Side-chain swaps in a minibinder against a SnoaL-like protein

The target is a SnoaL-like domain-containing protein from Pseudomonadota.

Target sequence: MSYSPCPSTEEAVTRIIVFFEQLTPGDVAAIDRFYAPQARFKDPFNEVQGVAPIQQIFSHMFVALHEPRFVVTGRVVQGAQCFLTWDFVFRFRNFQQGRTQTVRGVSHLVLDAQGLITLHRDYWDAAEELYEKLPVVGWLMRWLKKRASS

Starting minibinder sequence: SLEEFLARVRRLIRELRDRADALPGEEDAAKRRELRAMADALEDMERNGQSPMIIEAAMKFIREWLAEN

Folding the sequences together gives this model.
Amino acid sequence: MSYSPCPSTEEAVTRIIVFFEQLTPGDVAAIDRFYAPQARFKDPFNEVQGVAPIQQIFSHMFVALHEPRFVVTGRVVQGAQCFLTWDFVFRFRNFQQGRTQTVRGVSHLVLDAQGLITLHRDYWDAAEELYEKLPVVGWLMRWLKKRASS
Amino acid sequence: SLEEFLARVRRLIRELRDRADALPGEEDAAKRRELRAMADALEDMERNGQSPMIIEAAMKFIREWLAEN
């Protein structure tokens, strides 16, 4: 097999991971370099389409936090899509400021032929801790890895 | 839903303030201040449009703090 559906899918995913891990409040303006013009974003409370509303969601995430950063902890790439596991690490500005906080989640990304994100769905449990309740995420990641390696 | 989420946020704010108001003595002054600081922080997060993900992390931490204090 000499061709994948997107010859640069792994390279595109690597670029996206670097962008997420290096994302600062100031870098949110560059989001259009990684998202298709009509990209859709979904999480437990939001569903929007277009670069501008996606940019706004990222901007709001960083409001009033000390040293916010994403740490990607795993990837599973299959065809023109991937699942990324990540930790979002930060401190609250207004209380418990010396305590590092970690929010864990999973992103499902679907890419177009240019390697731009057309679908971005985040999974984090609004009512419960995501990773403590998600053996299914672990199973899905293992399942996807098996399919990707065959 | 977003409405149910905001109701949970506002309920925790009220709970924190009610607990602070129920602490009458000078020996409780530090705990009373902490309870009010947490309530104020949640209120500011809601008012300023903070991400629900971050607000949930704050609420989770606060509920763990309440269980221990």
């Amino acid at each position: 097999m000499s061709y994948s559906p997107c010859p640069s899918t792994e390279e595109a995913v690597t670029r996206i991971i670097v962008f997420f891990e290096q994302l600062t409040p100031g870098d949110v303006a560059a989001i259009d370099r990684f998202y298709a013009p009509q990209a859709r974003f979904k999480d437990p409370f939001n569903e929007v389409q277009g670069v501008a509303p996606i940019q706004q969601i990222f901007s709001h995430m960083f409001v009033a936090l000390h040293e916010p950063r994403f740490v990607v902890t795993g990837r599973v790439v299959q065809g023109a899509q991937c699942f990324l596991t990540w930790d979002f690490v930060f401190r609250f500005r207004n209380f418990q400021q010396g305590r590092t906080q970690t929010v864990r989640g999973v992103s499902h990304l679907v890419l177009d032929a240019q390697g731009l994100i057309t679908l971005h769905r985040d999974y984090w449990d609004a009512a419960e801790e995501l990773y403590e309740k998600l053996p299914v995420v672990g199973w899905l990641m293992r399942w996807l890895k098996k399919r990707a390696s065959s | 839903s977003l409405e149910e989420f905001l109701a949970r946020v506002r309920r925790l704010i009220r709970e924190l303030r009610d607990r602070a108001d129920a602490l009458p003595g000078e020996e409780d002054a530090a705990k009373r201040r902490e309870l009010r600081a947490m309530a104020d922080a949640l209120e500011d997060m809601e008012r300023n449009g903070q991400s629900p993900m971050i607000i949930e992390a704050a609420m989770k931490f606060i509920r763990e703090w309440l269980a221990e204090n």

Every structure and binding outcome here is predicted by computation, and none has been measured.

Candidate 1 makes the swap F61→L in the starting binder, which is the reference, meaning the best design so far. F61, in binder helix 3, rests against target F95, Q96 and R99. Can leucine stand in for the ring?

Result: The candidate ranks far worse and is dropped. It has no reliably predicted position on the target. Leucine may lack the reach or flat face that this site favors.

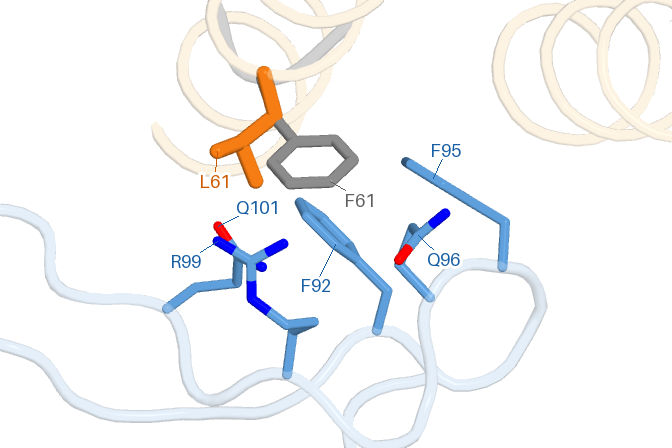
F61→L overlaid on the reference pose, with the old side chain gray, the new one orange and target F92, F95, Q96, R99 and Q101 blue. Here and below, any dashes link polar atoms that lie close in one sampled model; the text counts only contacts that most of the models share.

Candidate 2 tries P52→E at the start of helix 3, where proline touches target F45. What does an acid do here?

Result: The swap is predicted to destabilize the complex greatly, so P52 stays. No dependable binding arrangement emerges. A charged group is probably a poor replacement for a nonpolar ring beside phenylalanine.

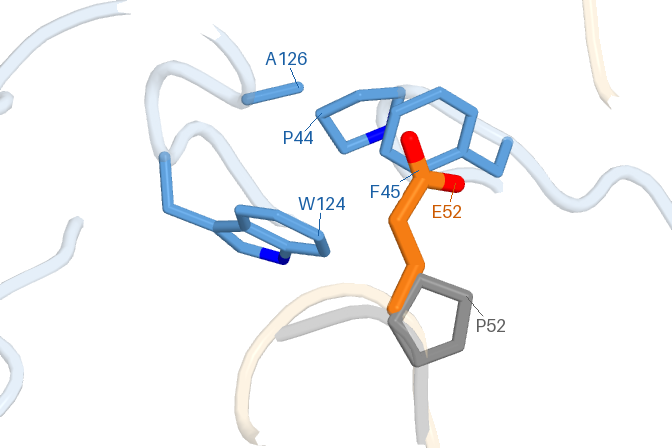
P52→E overlaid on the reference pose, near target P44, F45, W124 and A126.

Candidate 3 combines D44→N/A58→G. D44 in helix 2 only grazes target N94, while A58 in helix 3 sits against target F92 and F95. How does the pair fare?

Result: The modelled interaction gets much weaker, and neither swap is kept. The binder's placement becomes uncertain. Glycine removes a packing methyl group and tends to loosen helices, a plausible cause, though the swaps are not tested separately.

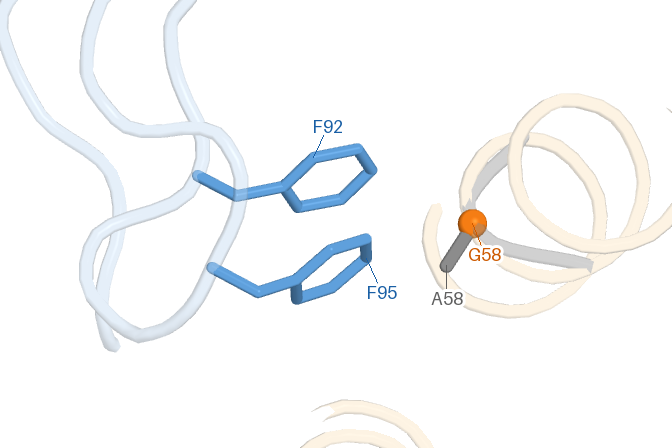
A58→G overlaid on the reference pose, beside target F92 and F95.

Candidate 4 carries D18→E/E56→T/M59→L. D18 in helix 1 and M59 in helix 3 have no lasting target contact, and E56 in helix 3 just brushes target W124. Do these positions matter?

Result: The candidate ranks better and becomes the reference. T56 packs against target W124, binder L2 meets target F45, and binder K60 forms a salt bridge with target E128. Removing an acid beside tryptophan may help, but the credit belongs to the whole set.

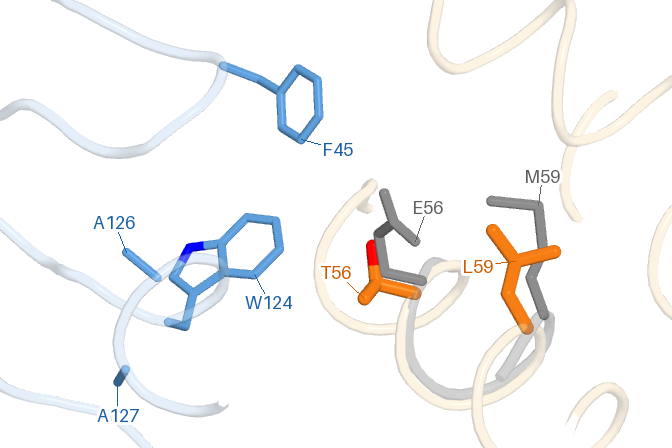
E56→T/M59→L with target F45, W124, A126 and A127.

Candidate 5 makes E46→D/T56→L. E46 in helix 2 has no regular partner on the target, while T56 lies against target W124. What follows from a shorter acid and a larger nonpolar side chain?

Result: The pair is predicted to stabilize the complex and is carried forward. The binder shifts, bringing L56 onto target F45. In the binder's loop, Q50 gains packing with target V63, and S51 makes a backbone-to-backbone hydrogen bond with target H60. Leucine plausibly suits this aromatic patch, although D46 may contribute.

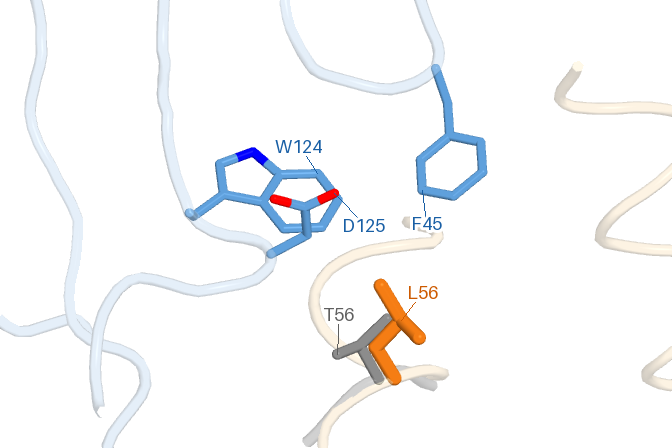
T56→L with target F45, W124 and D125.

Candidate 6 tries M38→F/M45→N/L56→F. In helix 2, M38 touches target F95 and M45 touches target F92, while L56 meets target F45. Will these aromatic residues accept different partners?

Result: This is expected to be a much weaker binder, and the reference stands. With no trustworthy pose, the cause is unclear. The rigid rings may crowd the interface, or polar asparagine may leave target F92 poorly covered.

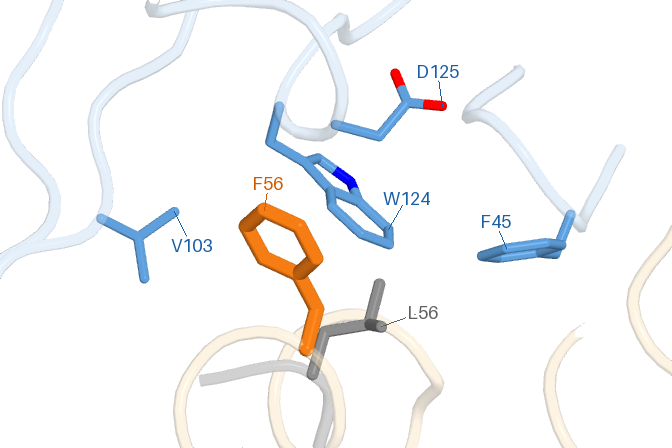
L56→F with target F45, V103, W124 and D125.

Candidate 7 makes F61→R. In the reference, F61 lies against target F95 and Q96. What happens when the ring gives way to a long, positive side chain?

Result: The modelled interaction gets stronger, making this the new reference. The pose shifts, and binder I54 loses contact with target F92. R61 hydrogen-bonds to target Q96 and packs along Q96 and Q101, despite the nearby positive charge of target R99. Unlike leucine, arginine offers reach and a flat end group, and its polarity probably suits the glutamines.

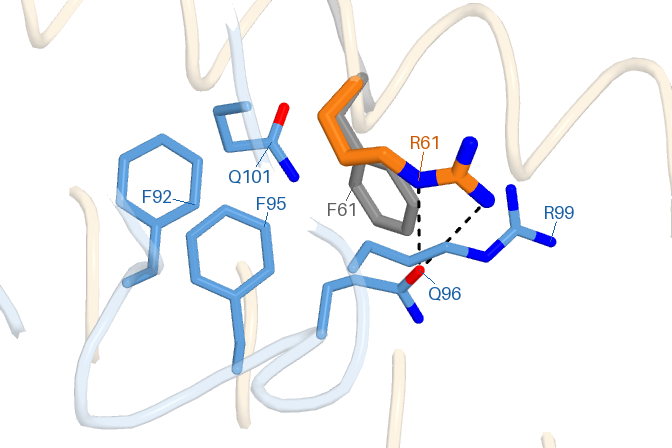
F61→R with the old binder overlaid on the new pose, near target F92, F95, Q96, R99 and Q101.

Candidate 8 tests R8→K in helix 1, where arginine has only glancing contact with target Y131 and E132. Does the kind of positive side chain matter?

Result: The ranking is essentially unchanged, so R8 stays. Lysine makes no persistent contact, suggesting that this position contributes little.

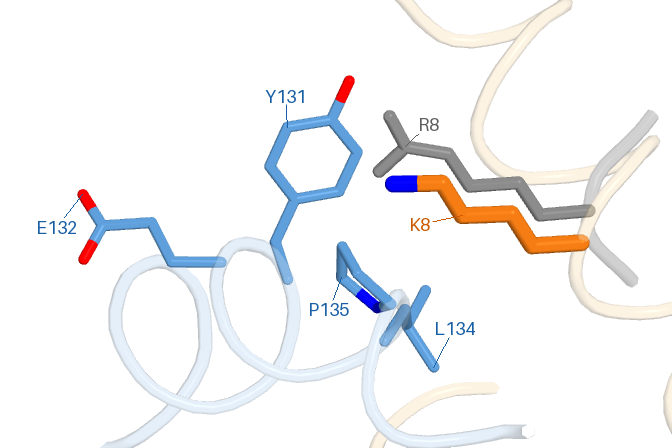
R8→K with target Y131, E132, L134 and P135.

Candidate 9 pairs L35→I/M53→E. L35 in helix 2 touches target W143, and M53 in helix 3 sits among target M61, W86, F88, V103 and W124. How does the complex respond?

Result: The pair is computed to be unfavorable and is discarded. I35 still touches target W143, but E53 loses target W86 and F88 and lies near the like charge of target D43. New contacts from binder L12, S51 and P52 do not compensate. Placing an acid in a nonpolar pocket is the likelier cost.

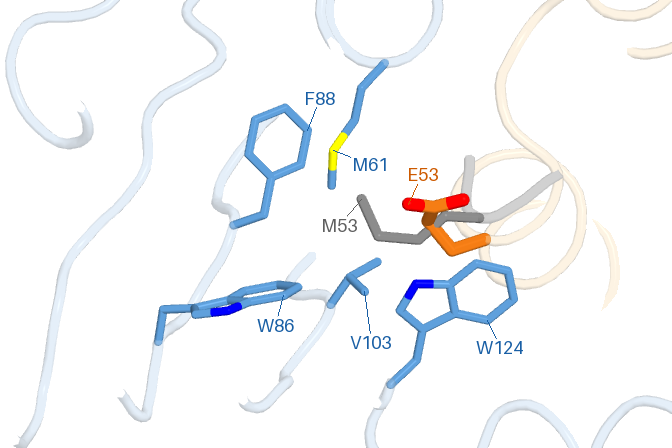
M53→E with target M61, W86, F88, V103 and W124.

Candidate 10 changes helix 3 with L59→F/R61→K/I62→V. In the reference, L59 touches target L134, R61 engages target Q96 and Q101, and I62 touches target F95. Are related side chains interchangeable here?

Result: The candidate ranks worse, leaving the reference in place. The binder shifts and F59 finds no steady partner. K61 touches target F95 and Q96 without a hydrogen bond, and V62 keeps target F95. Hydrogen bonds from binder E34 to target Q96 and binder G49 to target H60 also disappear, so the cost may be spread across several sites.

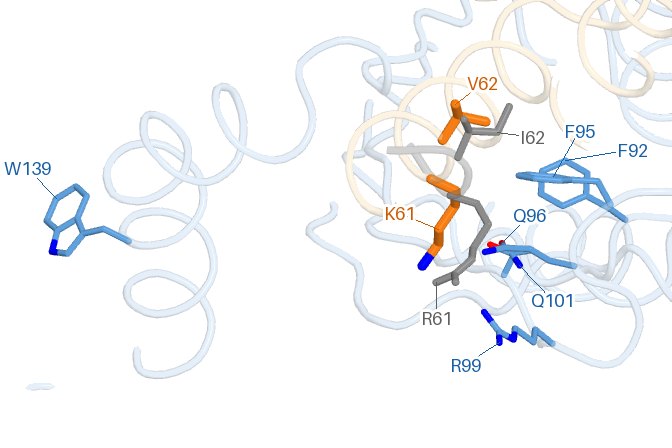
R61→K/I62→V with target F92, F95, Q96, R99, Q101 and W139.

Candidate 11 introduces A37→F in helix 2, where alanine scarcely reaches target N94 and F95. What does a large ring do here?

Result: The swap is computed to be highly unfavorable, and A37 remains. The prediction cannot settle on a placement for the binder, perhaps because the gap is too narrow for phenylalanine.

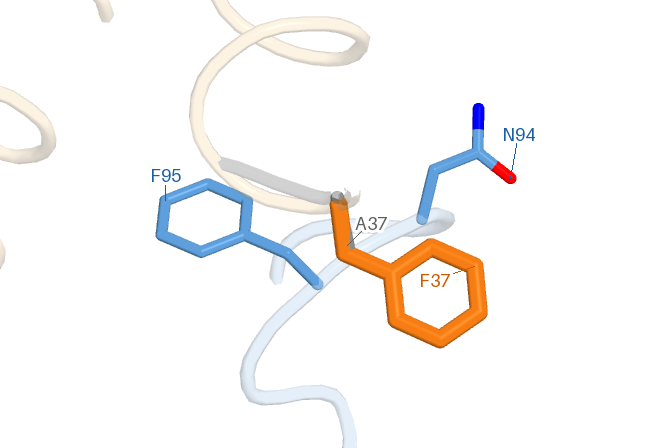
A37→F overlaid on the reference pose, beside target N94 and F95.

Candidate 12 makes L66→Y near the end of helix 3, where leucine lies against target W139 and W143. Do the tryptophans prefer an aromatic neighbor?

Result: The modelled interaction is about as strong as before, and the swap is not adopted. Y66 keeps target W143 and exchanges target W139 for L140 and L144, apparently an even trade.

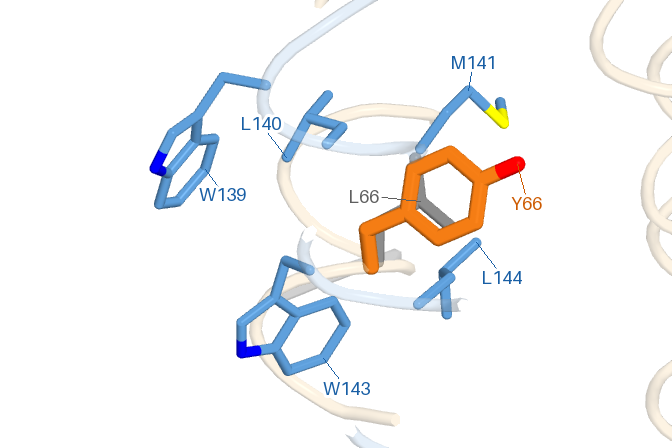
L66→Y with target W139, L140, M141, W143 and L144.

Candidate 13 tries K31→Y in helix 2, where lysine sits near the similarly charged target R147. What comes of removing that charge?

Result: The candidate ranks about level with the reference, which is retained. Y31 has no consistent target contact. Any repulsion from lysine is probably mild, perhaps because water screens it.

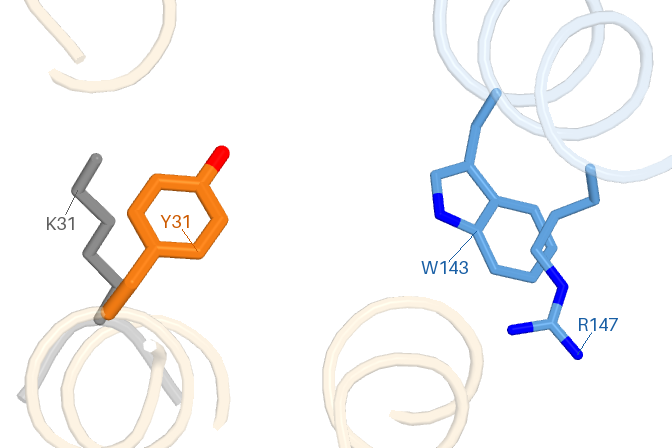
K31→Y with target W143 and R147.

Candidate 14 combines K31→D/M53→L/R61→D. K31 is near target R147, M53 fills the pocket containing target W86 and F88, and R61 contacts target Q96 and Q101 near R99. How do two charge reversals and a branched pocket residue fare?

Result: A much weaker binder is expected, and all three swaps are dropped. D31 forms a salt bridge with target R147, as does D61 with target R99, and some packing is gained elsewhere. However, L53 misses target W86 and F88, D61 lacks the hydrogen bond to target Q96, and binder S51 loses its backbone bond to target H60. These losses seem to outweigh the charge pairing, though no single swap can be blamed.

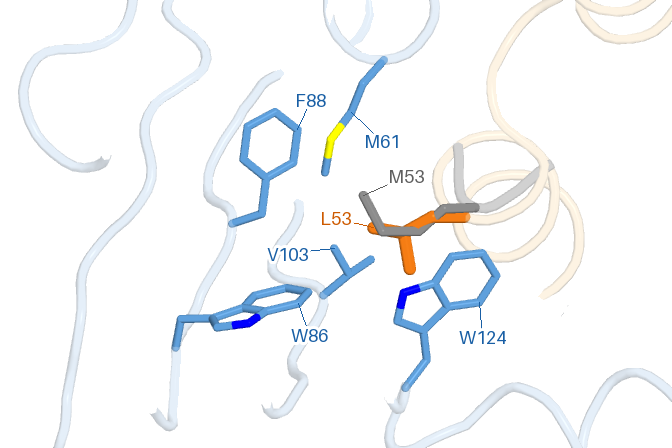
M53→L with target M61, W86, F88, V103 and W124.

Candidate 15 makes A57→S/A58→L in helix 3. A57 lightly skims target F90, F92, Q101 and V103, and A58 rests on target F92 and F95. What does extra bulk do?

Result: The pair is computed to be roughly neutral and is not kept. S57 touches target F92, and L58 retains alanine's partners. Binder E15, N48 and R61 gain contacts with target V137, V63 and R99, respectively, while binder E34 and R61 lose their hydrogen bonds to target Q96. The gains and losses may cancel.

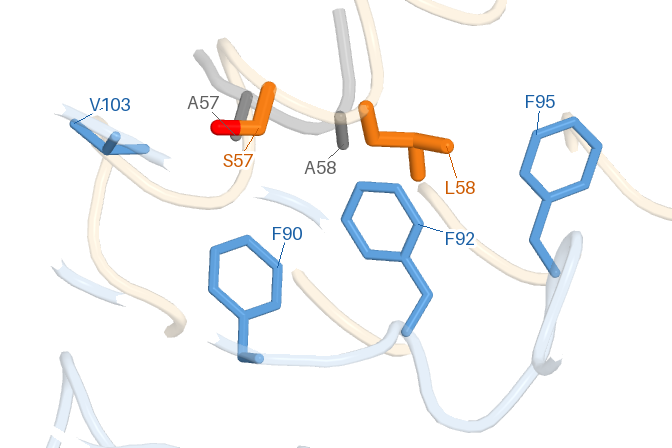
A57→S/A58→L with target F90, F92, F95 and V103.

Candidate 16 carries E34→H/M45→Y/L66→V. E34 in helix 2 hydrogen-bonds to target Q96, M45 touches target F92, and L66 meets target W139 and W143. Can the replacements fill these roles?

Result: The candidate ranks far worse and is set aside. H34 keeps the hydrogen bond, Y45 keeps target F92 and bonds to target N94, and V66 exchanges target W143 for L140. Binder E15, L16 and A41 also gain packing, so the contacts do not explain so large a drop.

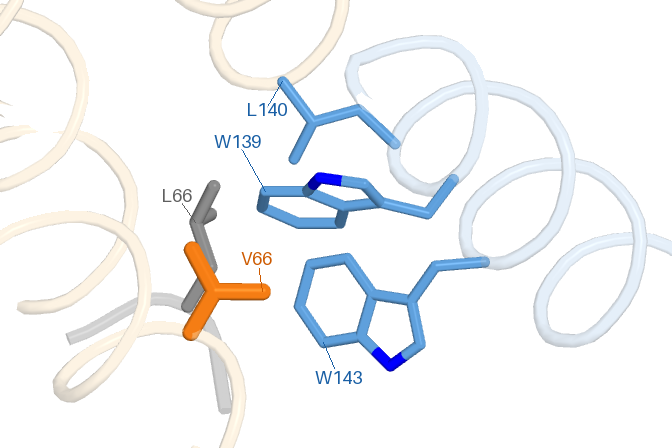
L66→V with target W139, L140 and W143.

The best design overall is candidate 7, which differs from the start by D18→E/E46→D/E56→L/M59→L/F61→R. It ranks far better than the starting binder, and its interface is predicted with confidence.

Final sequence: SLEEFLARVRRLIRELRERADALPGEEDAAKRRELRAMADALEDMDRNGQSPMIILAALKRIREWLAEN

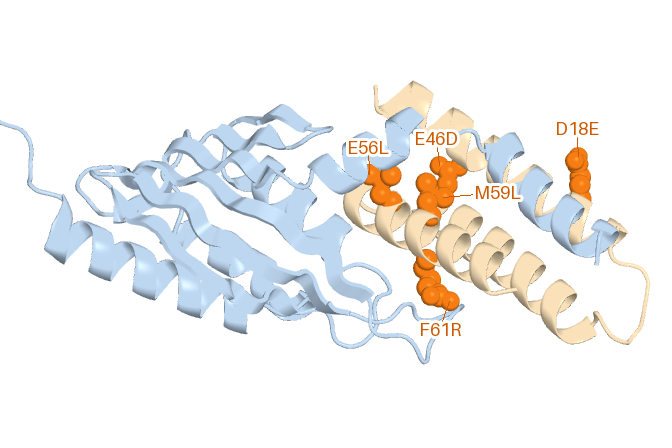
The final complex, with the target pale blue, the binder pale orange and the side chains that differ from the start as orange spheres.

The predictions favor a nonpolar core built on binder helix 3. Methionine at 53 reaches target W86 and F88, which neither leucine nor glutamate does. Beside it, P52 covers target F45, and I54 meets target M61, L65, F88 and F90. Leucines at 56 and 59, both introduced alongside other swaps, end up against target W124, A127 and Y131 and against target L134, respectively. Binder M38, A41, M45, A58 and I62 supply nonpolar cover for target F92 and F95, while binder L35 and L66 cover target W143.

Around this core, the predictions favor arginine at binder position 61, beside the target's glutamines, and a binder loop at 49 to 51 that hydrogen-bonds to target H60 and V63. Binder positions 8, 31 and 66 tolerate the single swaps tried, and A57→S/A58→L is tolerated as a pair. The predictions disfavor leucine at 61, glutamate at 52 and phenylalanine at 37. With less certainty, because other swaps accompany them, they also argue against glycine at 58, lysine or aspartate at 61, and giving up pocket packing even when new salt bridges form.